Designing a minibinder against a MaoC-like domain

The starting design is a 93-residue minibinder that lays its fourth strand along a target strand, pairing backbone to backbone, and rests its two helices on the neighbouring surface. The target is a MaoC-like domain-containing protein from Hyphomicrobiales.

Target sequence: MSGAQTDLPVWVFDDFSPGQPLGNFAITLDDAHLDNWTAIYGERKSNESVPAGMLVAAMMEAYLNAAQPRPPGNIHASQKLVFGRSVKAGDKLEAQVSCLSKERRKERGWVTFGVVLSVEGQDVLNGEIRTIWAR

Starting binder: MSLRESLKEVLKKQAKYLVGKDVSDAELLSARKYREGNKIKYEFTFKVSVNGEERTFDIIFIEESPNEVEIIFKRASDEDMLIIQDLVLMYFA

All structures and outcomes here come from computation, not experiment. Residues belong to the binder unless marked as the target's.

The strand and the loops at either end, from N67 to A76, follow target residues F83 back to H76. The second helix begins with D78 beside target R70 and ends with L89 and F92 against a largely nonpolar patch. The first helix covers target I40 and Y41. Each step applies swaps to the parent, the best design so far, and is compared with it.

Step 1 combines V69E and F92V. V69 pairs its backbone with target L81, while F92 rests on target A52, G53, V56, L81 and F83. The binder is now predicted to bind much less readily, and the parent stays. E69 keeps the backbone bond, but V92 has no lasting contact. Lost packing and a charge beside nonpolar target L81 could both contribute.

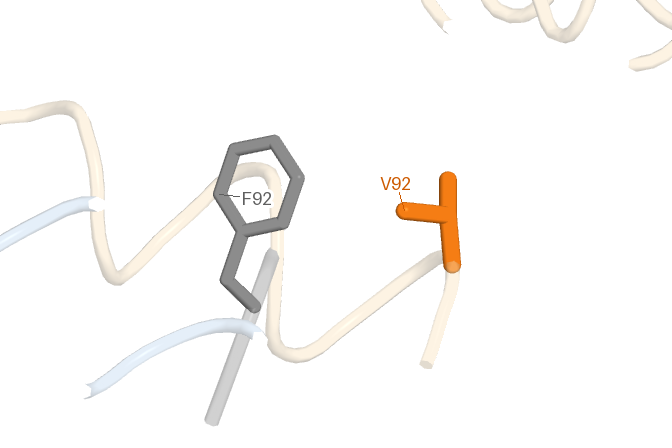
F92V, with the old binder overlaid on the new pose, old side chain gray and new orange; target residues, blue in these close-ups, are too distant to appear. Only one of the repeated predictions is pictured each time, with dashes for its possible hydrogen bonds; the text goes by what most predictions agree on, which may be fewer bonds.

Step 2 makes N67Y, V69M, S77D and F92R. N67 hydrogen-bonds and packs with target F83, V69 pairs with target L81, S77 grazes target N74 to H76, and F92 covers the nonpolar patch. The predicted verdict is a severely impaired binder, which is dropped. M69 adds packing on target L81 and F83, but R92 finds no stable partner. A charged arginine probably suits this patch poorly, though the swaps cannot be separated.

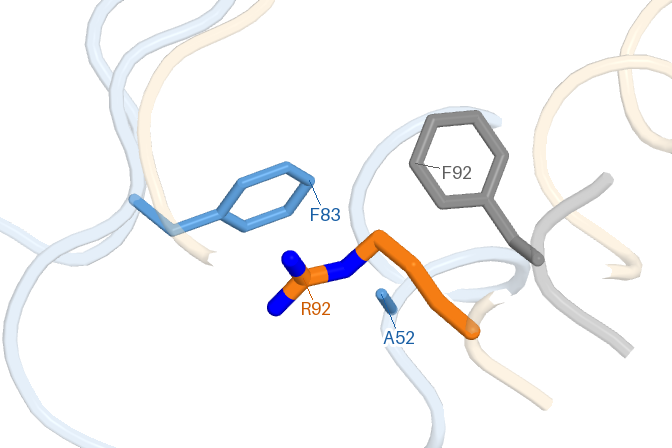
F92R near target A52 and F83, with the old binder overlaid on the new pose.

Step 3 tries N67I and L82Y. N67 uses both backbone and side chain on target F83, and L82 makes no regular contact. The pair likely leaves complex formation about unchanged, so the parent stays. I67 keeps only the backbone bond, and Y82 still touches nothing consistently. The asparagine side chain appears dispensable.

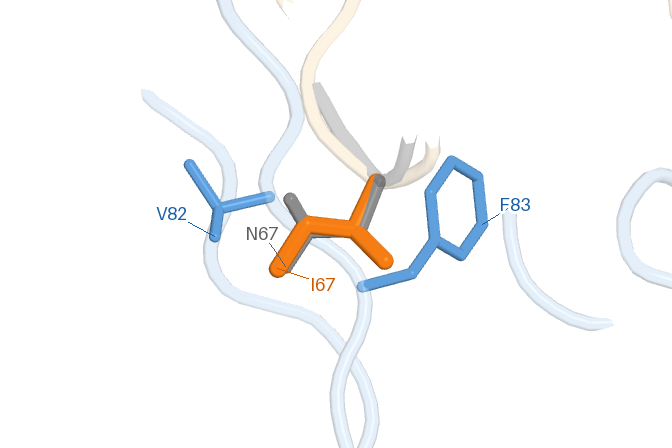
N67I beside target V82 and F83.

Step 4 pairs I71L with F73I. I71 bonds through its backbone to target Q79, while F73 pairs with target A77 and lies across target H76 to Q79. The model has this variant binding less readily, and it is set aside. The backbone bonds survive and L71 packs against target Q79, but I73 packs only on target H76. A flat ring may cover this strand better than a branched chain.

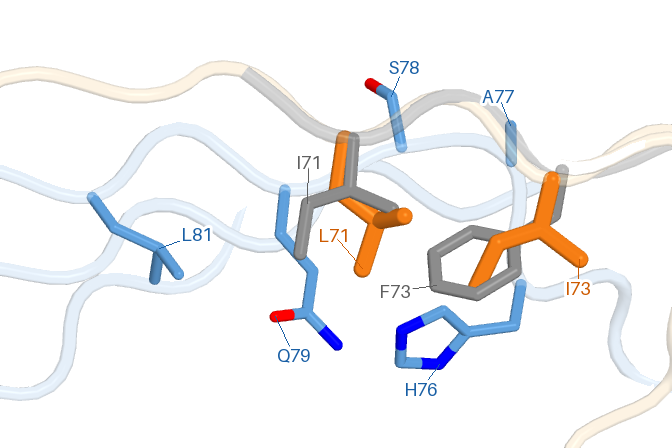
F73I and I71L along target H76 to Q79 and L81.

Step 5 brings Q14W, V69M, I71Q and D78F. Q14 hydrogen-bonds to target Y41, and V69 and I71 pair with the target strand. D78 forms a salt bridge with target R70 and hydrogen bonds with target Y63 and H76. The computed verdict is a badly impaired binder, and the parent stays. Q71 gains a hydrogen bond to target Q79, but W14 loses touch, and F78 trades those polar links for packing on target L64. Leaving target R70 without its acidic partner is one plausible cost.

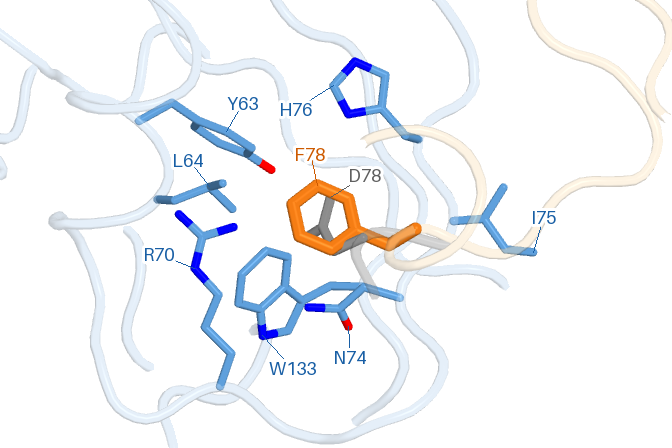
D78F among target Y63, L64, R70, N74 and H76.

Step 6 makes Y17M, V69E, Q85E and L89I. Y17 leans on target I40, V69 pairs with target L81, and Q85 contacts target V56 and M60. L89 sits among target W37, Y41, G53, V56 and A57. The set likely disfavors complex formation and is not kept. M17 loses contact, and neither E85 nor I89 reaches target V56. These losses may matter, but so may the return of a charge at 69.

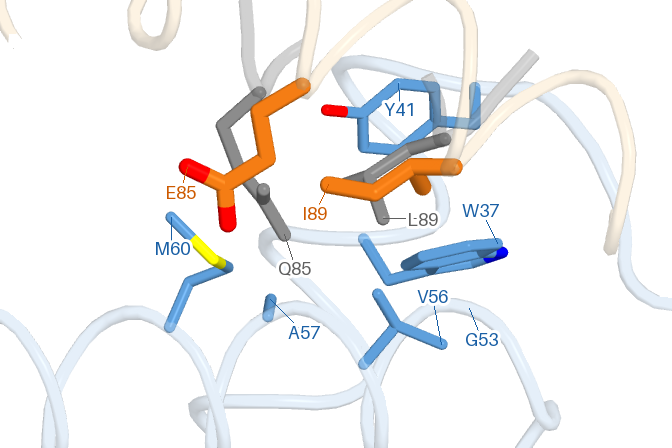
L89I and Q85E near target W37, Y41, V56 and M60.

Step 7 combines A76T, D86N, M90D and F92V. A76 pairs with target H76, D86 and M90 only brush target Y41, and F92 covers the nonpolar patch. The binder is expected to bind far less readily, so the parent stays. The pose moves, T76 loses the backbone bond, and V92 loses contact, although D90 meets target W37. Disturbing both ends of the interface together may explain the shift.

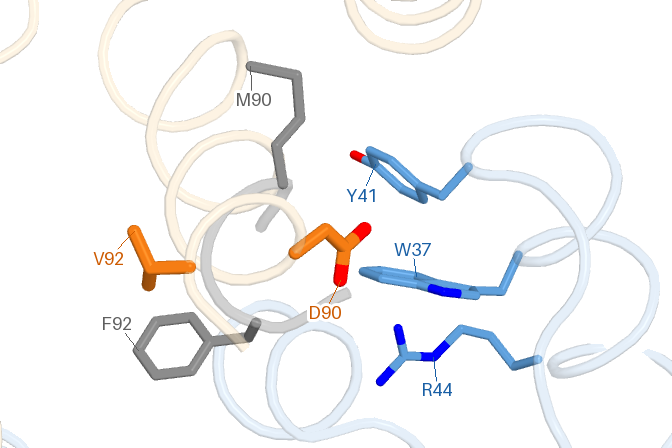
F92V and M90D with target W37, Y41 and R44, the old binder overlaid on the new pose.

Step 8 tries Y17F, F73L, E79D and F92L. Y17 touches target I40, F73 spans target H76 to Q79, E79 hydrogen-bonds to the backbone of target G73, and F92 lies on its patch. The prediction is an impaired binder, which is discarded. F17 holds its contact, but D79 and L92 lose theirs. L73, like isoleucine earlier, packs only on target H76, again suggesting that the ring at 73 is useful.

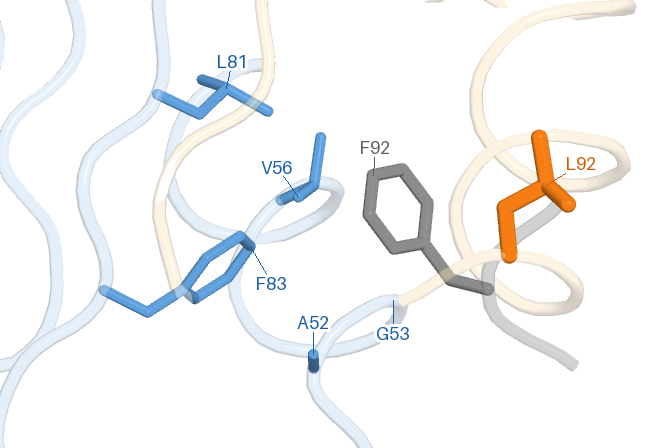
F92L facing target A52, G53, V56, L81 and F83.

Step 9 pairs E79V with L89W. E79 bonds to target G73, and L89 nestles against target W37, Y41 and their neighbours. The swaps likely have no appreciable effect on complex formation, and the parent stays. V79 makes no lasting contact. W89 leaves target W37 and Y41 for target A52, L81 and F83, beside F92. New nonpolar packing may offset the old, and the bond from E79 seems expendable.

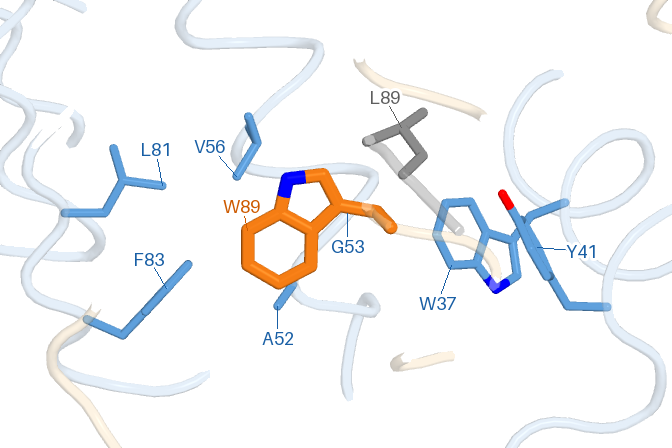
L89W among target W37, Y41, A52, L81 and F83.

Step 10 makes V69E and S77V. V69 pairs with target L81, and S77 skims target N74 to H76. The variant is predicted to bind much less readily and is dropped. No reliable pose emerges, so contacts cannot explain the result. Every variant carrying E69 has fallen behind, which casts suspicion on that charge without isolating it.

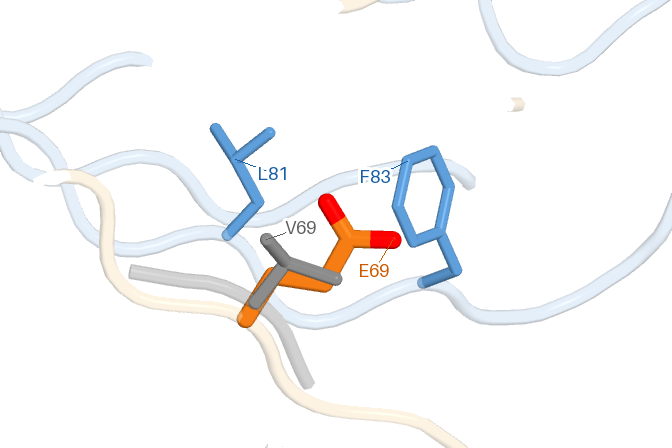
V69E with target L81 and F83.

Step 11 brings E68V, I71M, F73H and S77L. E68 forms a salt bridge with target K80, I71 and F73 run along the target strand, and S77 makes only glancing contact. The modelled verdict is a greatly impaired binder, and the parent stays. V68 loses its salt bridge and H73 its packing. The pose shifts, with L77 replacing A76 opposite target H76, and E79 replacing D78 at target R70 and N74. The loop seems to have slipped by one residue, perhaps at a cost to the fit.

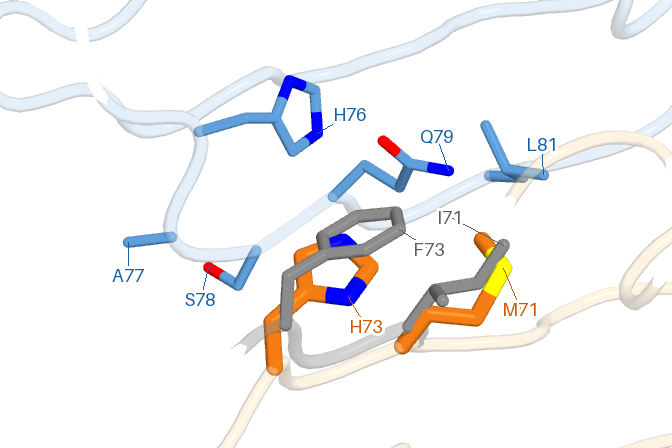
F73H and I71M along target H76 to Q79 and L81.

Step 12 tries S77T and D78E. S77 lightly touches target N74 to H76, while D78 engages target Y63, R70, N74 and H76. The pair likely favors complex formation, and this design becomes the parent. T77 remains peripheral. E78 gives up the hydrogen bonds to target Y63 and H76, keeps the salt bridge and the backbone bond to target N74, and gains packing on target L64 and R70. Its extra methylene may let it pack while retaining the charge pair, though T77 could also help.

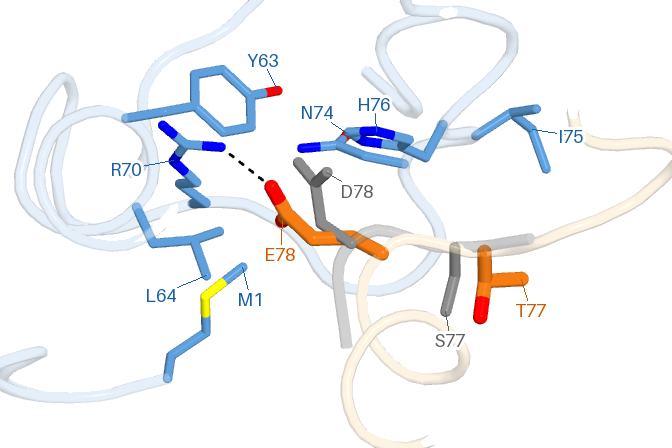
D78E and S77T near target Y63, L64, R70, N74 and H76.

Step 13 combines K13D, Y17F, N67Q and L89V. In the new parent, K13 and Y17 touch target I40, N67 pairs with target F83, and L89 lies against target W37, Y41, G53, V56 and A57. The binder is predicted to bind about as before, and the swaps are not kept. D13 and F17 lose contact, Q67 keeps the backbone bond, and V89 retains target W37, G53 and A57. The lost contacts apparently contribute little here.

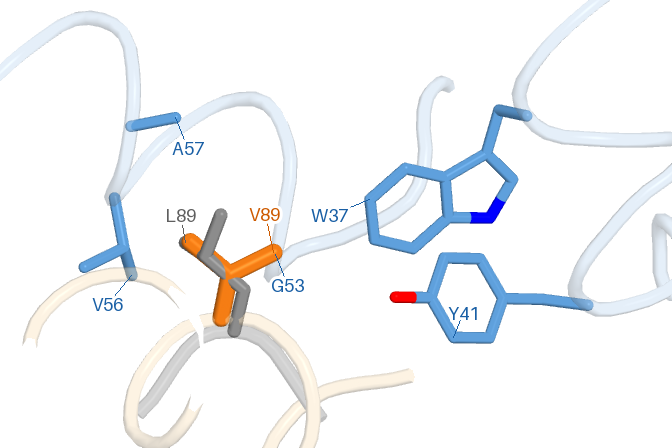
L89V facing target W37, Y41, G53, V56 and A57.

Step 14 makes M1L, Q14N, L18Y and D86P. M1 and L18 have no regular target contact, Q14 now rests on target I40, and D86 grazes target Y41. The predicted verdict is an improved binder, and all four swaps pass into the new parent. N14 hydrogen-bonds to target Y41 and Y18 packs on target I40, while L1 stays clear and P86 stays marginal. A closer fit around these two target residues may be responsible, but no swap is tested alone.

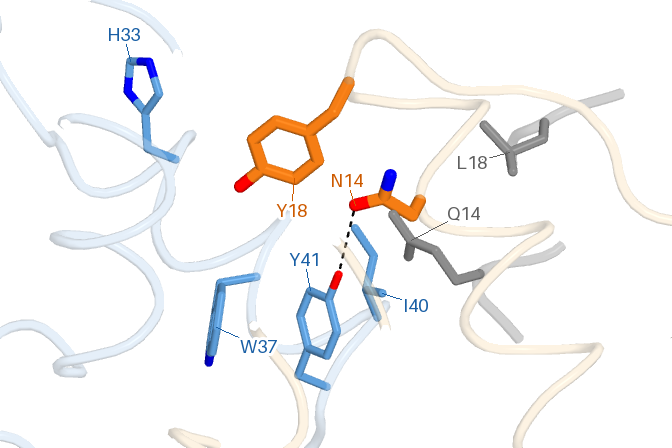
Q14N and L18Y near target W37, I40 and Y41, with the old binder overlaid on the new pose.

Step 15 pairs M81V with M90E. M81 packs against target H76, and M90 by now against target Y41. The pair likely disfavors complex formation, so the parent stays. Both keep their partners, with V81 adding target M60 and E90 adding target W37. Elsewhere, E78 loses its hydrogen bonds to target N74 and Y18 leaves target I40. Those losses, or a charge against aromatic rings, may outweigh the added packing.

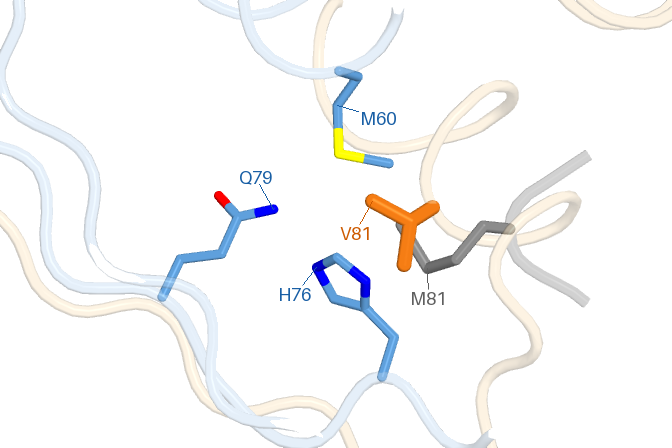
M81V beside target M60, H76 and Q79.

Step 16 brings N14D, F61L, P86L and F92A. N14 bonds to target Y41, F61 has no steady partner on the target, P86 brushes target Y41, and F92 covers its patch. The variant is computed to bind far less readily and is discarded. D14 keeps the hydrogen bond, and L61 and L86 add nothing, but A92 loses contact and L89 leaves target Y41. Alanine is probably too small for the patch, though the other swaps may share the cost.

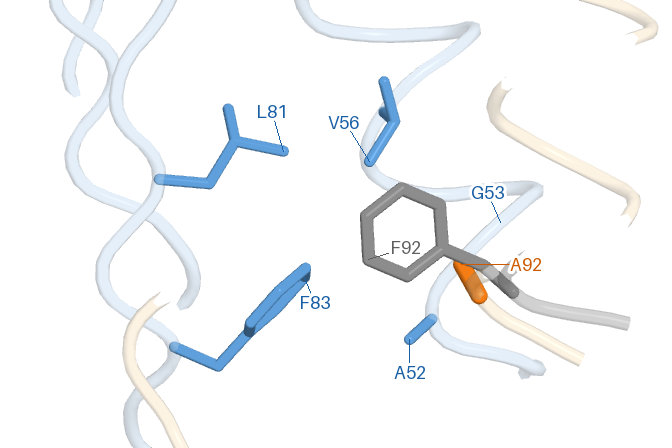
F92A facing target A52, G53, V56, L81 and F83.

Step 17 tries Y17F and F92M. Y17 lies on target N36 and I40, and F92 on the nonpolar patch. The predicted verdict is a roughly equivalent binder, and the parent stays. F17 retains target N36. M92 packs against target A52, G53 and F83 and adds a backbone bond to target G53. A flexible nonpolar chain can evidently stand in for the ring.

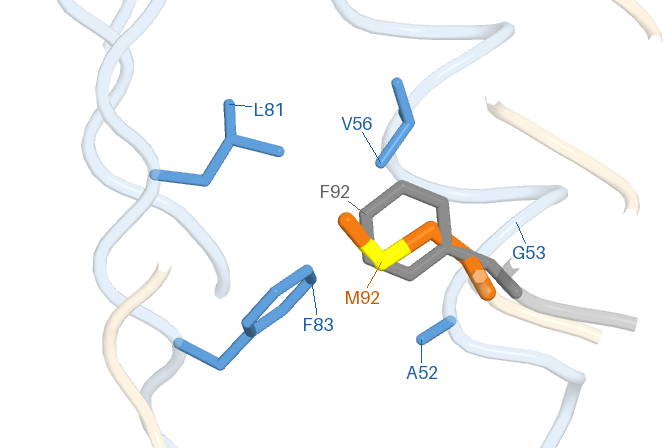
F92M against target A52, G53, V56, L81 and F83.

Step 18 combines E5G, I60L, Q85L and F92V. E5 and I60 make no regular target contact, Q85 packs on target M60, and F92 occupies its patch. The set likely leaves complex formation much as it was and is not adopted. L85 keeps target M60, and this time V92 touches target A52 and F83. Valine at 92 therefore need not be costly, and its earlier showings probably depended on the accompanying swaps or the older parent.

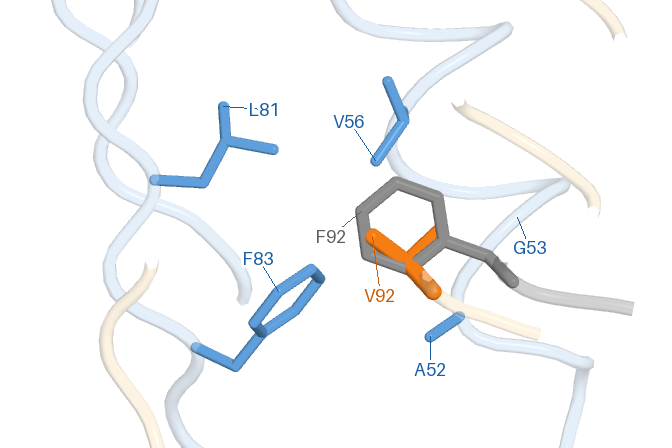
F92V against target A52, G53, V56, L81 and F83.

Step 19 makes T77H, E78L, Q85R and F92Y. T77 skims target N74 to H76, E78 engages target L64, R70 and N74, Q85 touches target M60, and F92 covers its patch. The binder is expected to bind less readily, so the parent stays. H77 remains marginal, Y92 keeps most of the packing, and R85 forms a salt bridge with target E61. L78 still packs but cannot pair with the charge of target R70. As with phenylalanine there, losing the acid is a plausible cause.

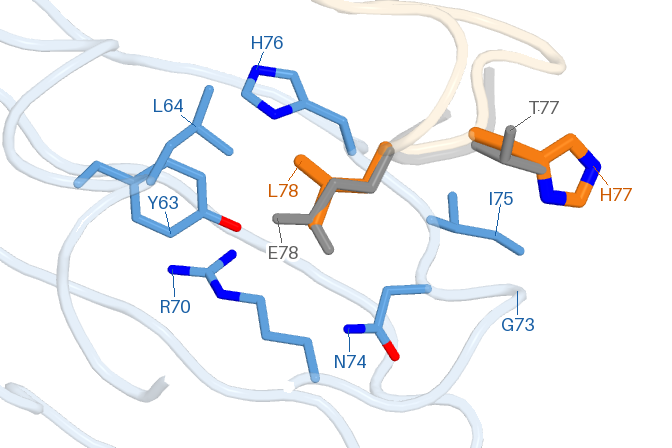
E78L and T77H near target L64, R70, N74 and H76.

The best design overall comes from step 14 and carries M1L, Q14N, L18Y, S77T, D78E and D86P. It is predicted to bind better than the start, with a confidently modelled interface.

Final binder: LSLRESLKEVLKKNAKYYVGKDVSDAELLSARKYREGNKIKYEFTFKVSVNGEERTFDIIFIEESPNEVEIIFKRATEEDMLIIQPLVLMYFA

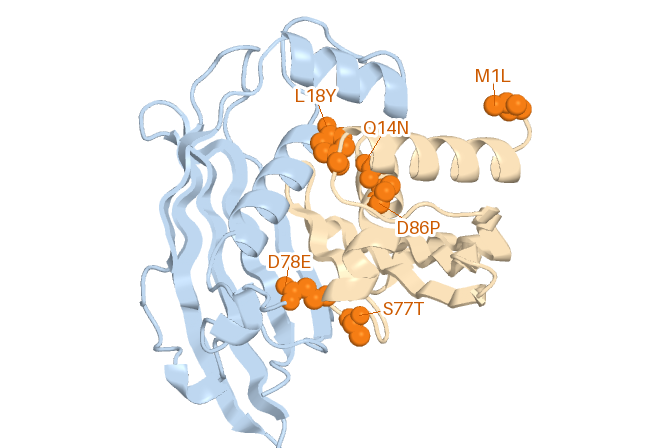
The final complex, with the target pale blue, the binder pale orange and side chains that differ from the start as orange spheres.

For this target, the predictions favor a binder that keeps its backbone pairing through positions 67, 69, 71, 73 and 76. The side chain at 67 can vary, but valine at 69 and phenylalanine at 73 are best retained, since every variant replacing either fares worse. They favor an acid at 78 facing target R70, with glutamate beside T77 the best combination seen.

The second helix is best served by nonpolar side chains at 89 and 92. Leucine, valine and tryptophan are tolerated at 89, while phenylalanine is the dependable choice at 92 and methionine or valine can serve in the final design's setting. Around target I40 and Y41, the favored design offers a hydrogen-bonding asparagine at 14 and an aromatic ring at 18.

The predictions argue against glutamate at 69, a nonpolar residue at 78, arginine or alanine at 92, acids at 90, and loop changes that disturb the pairing with target H76. Because swaps always arrive in groups, each of these preferences remains an inference.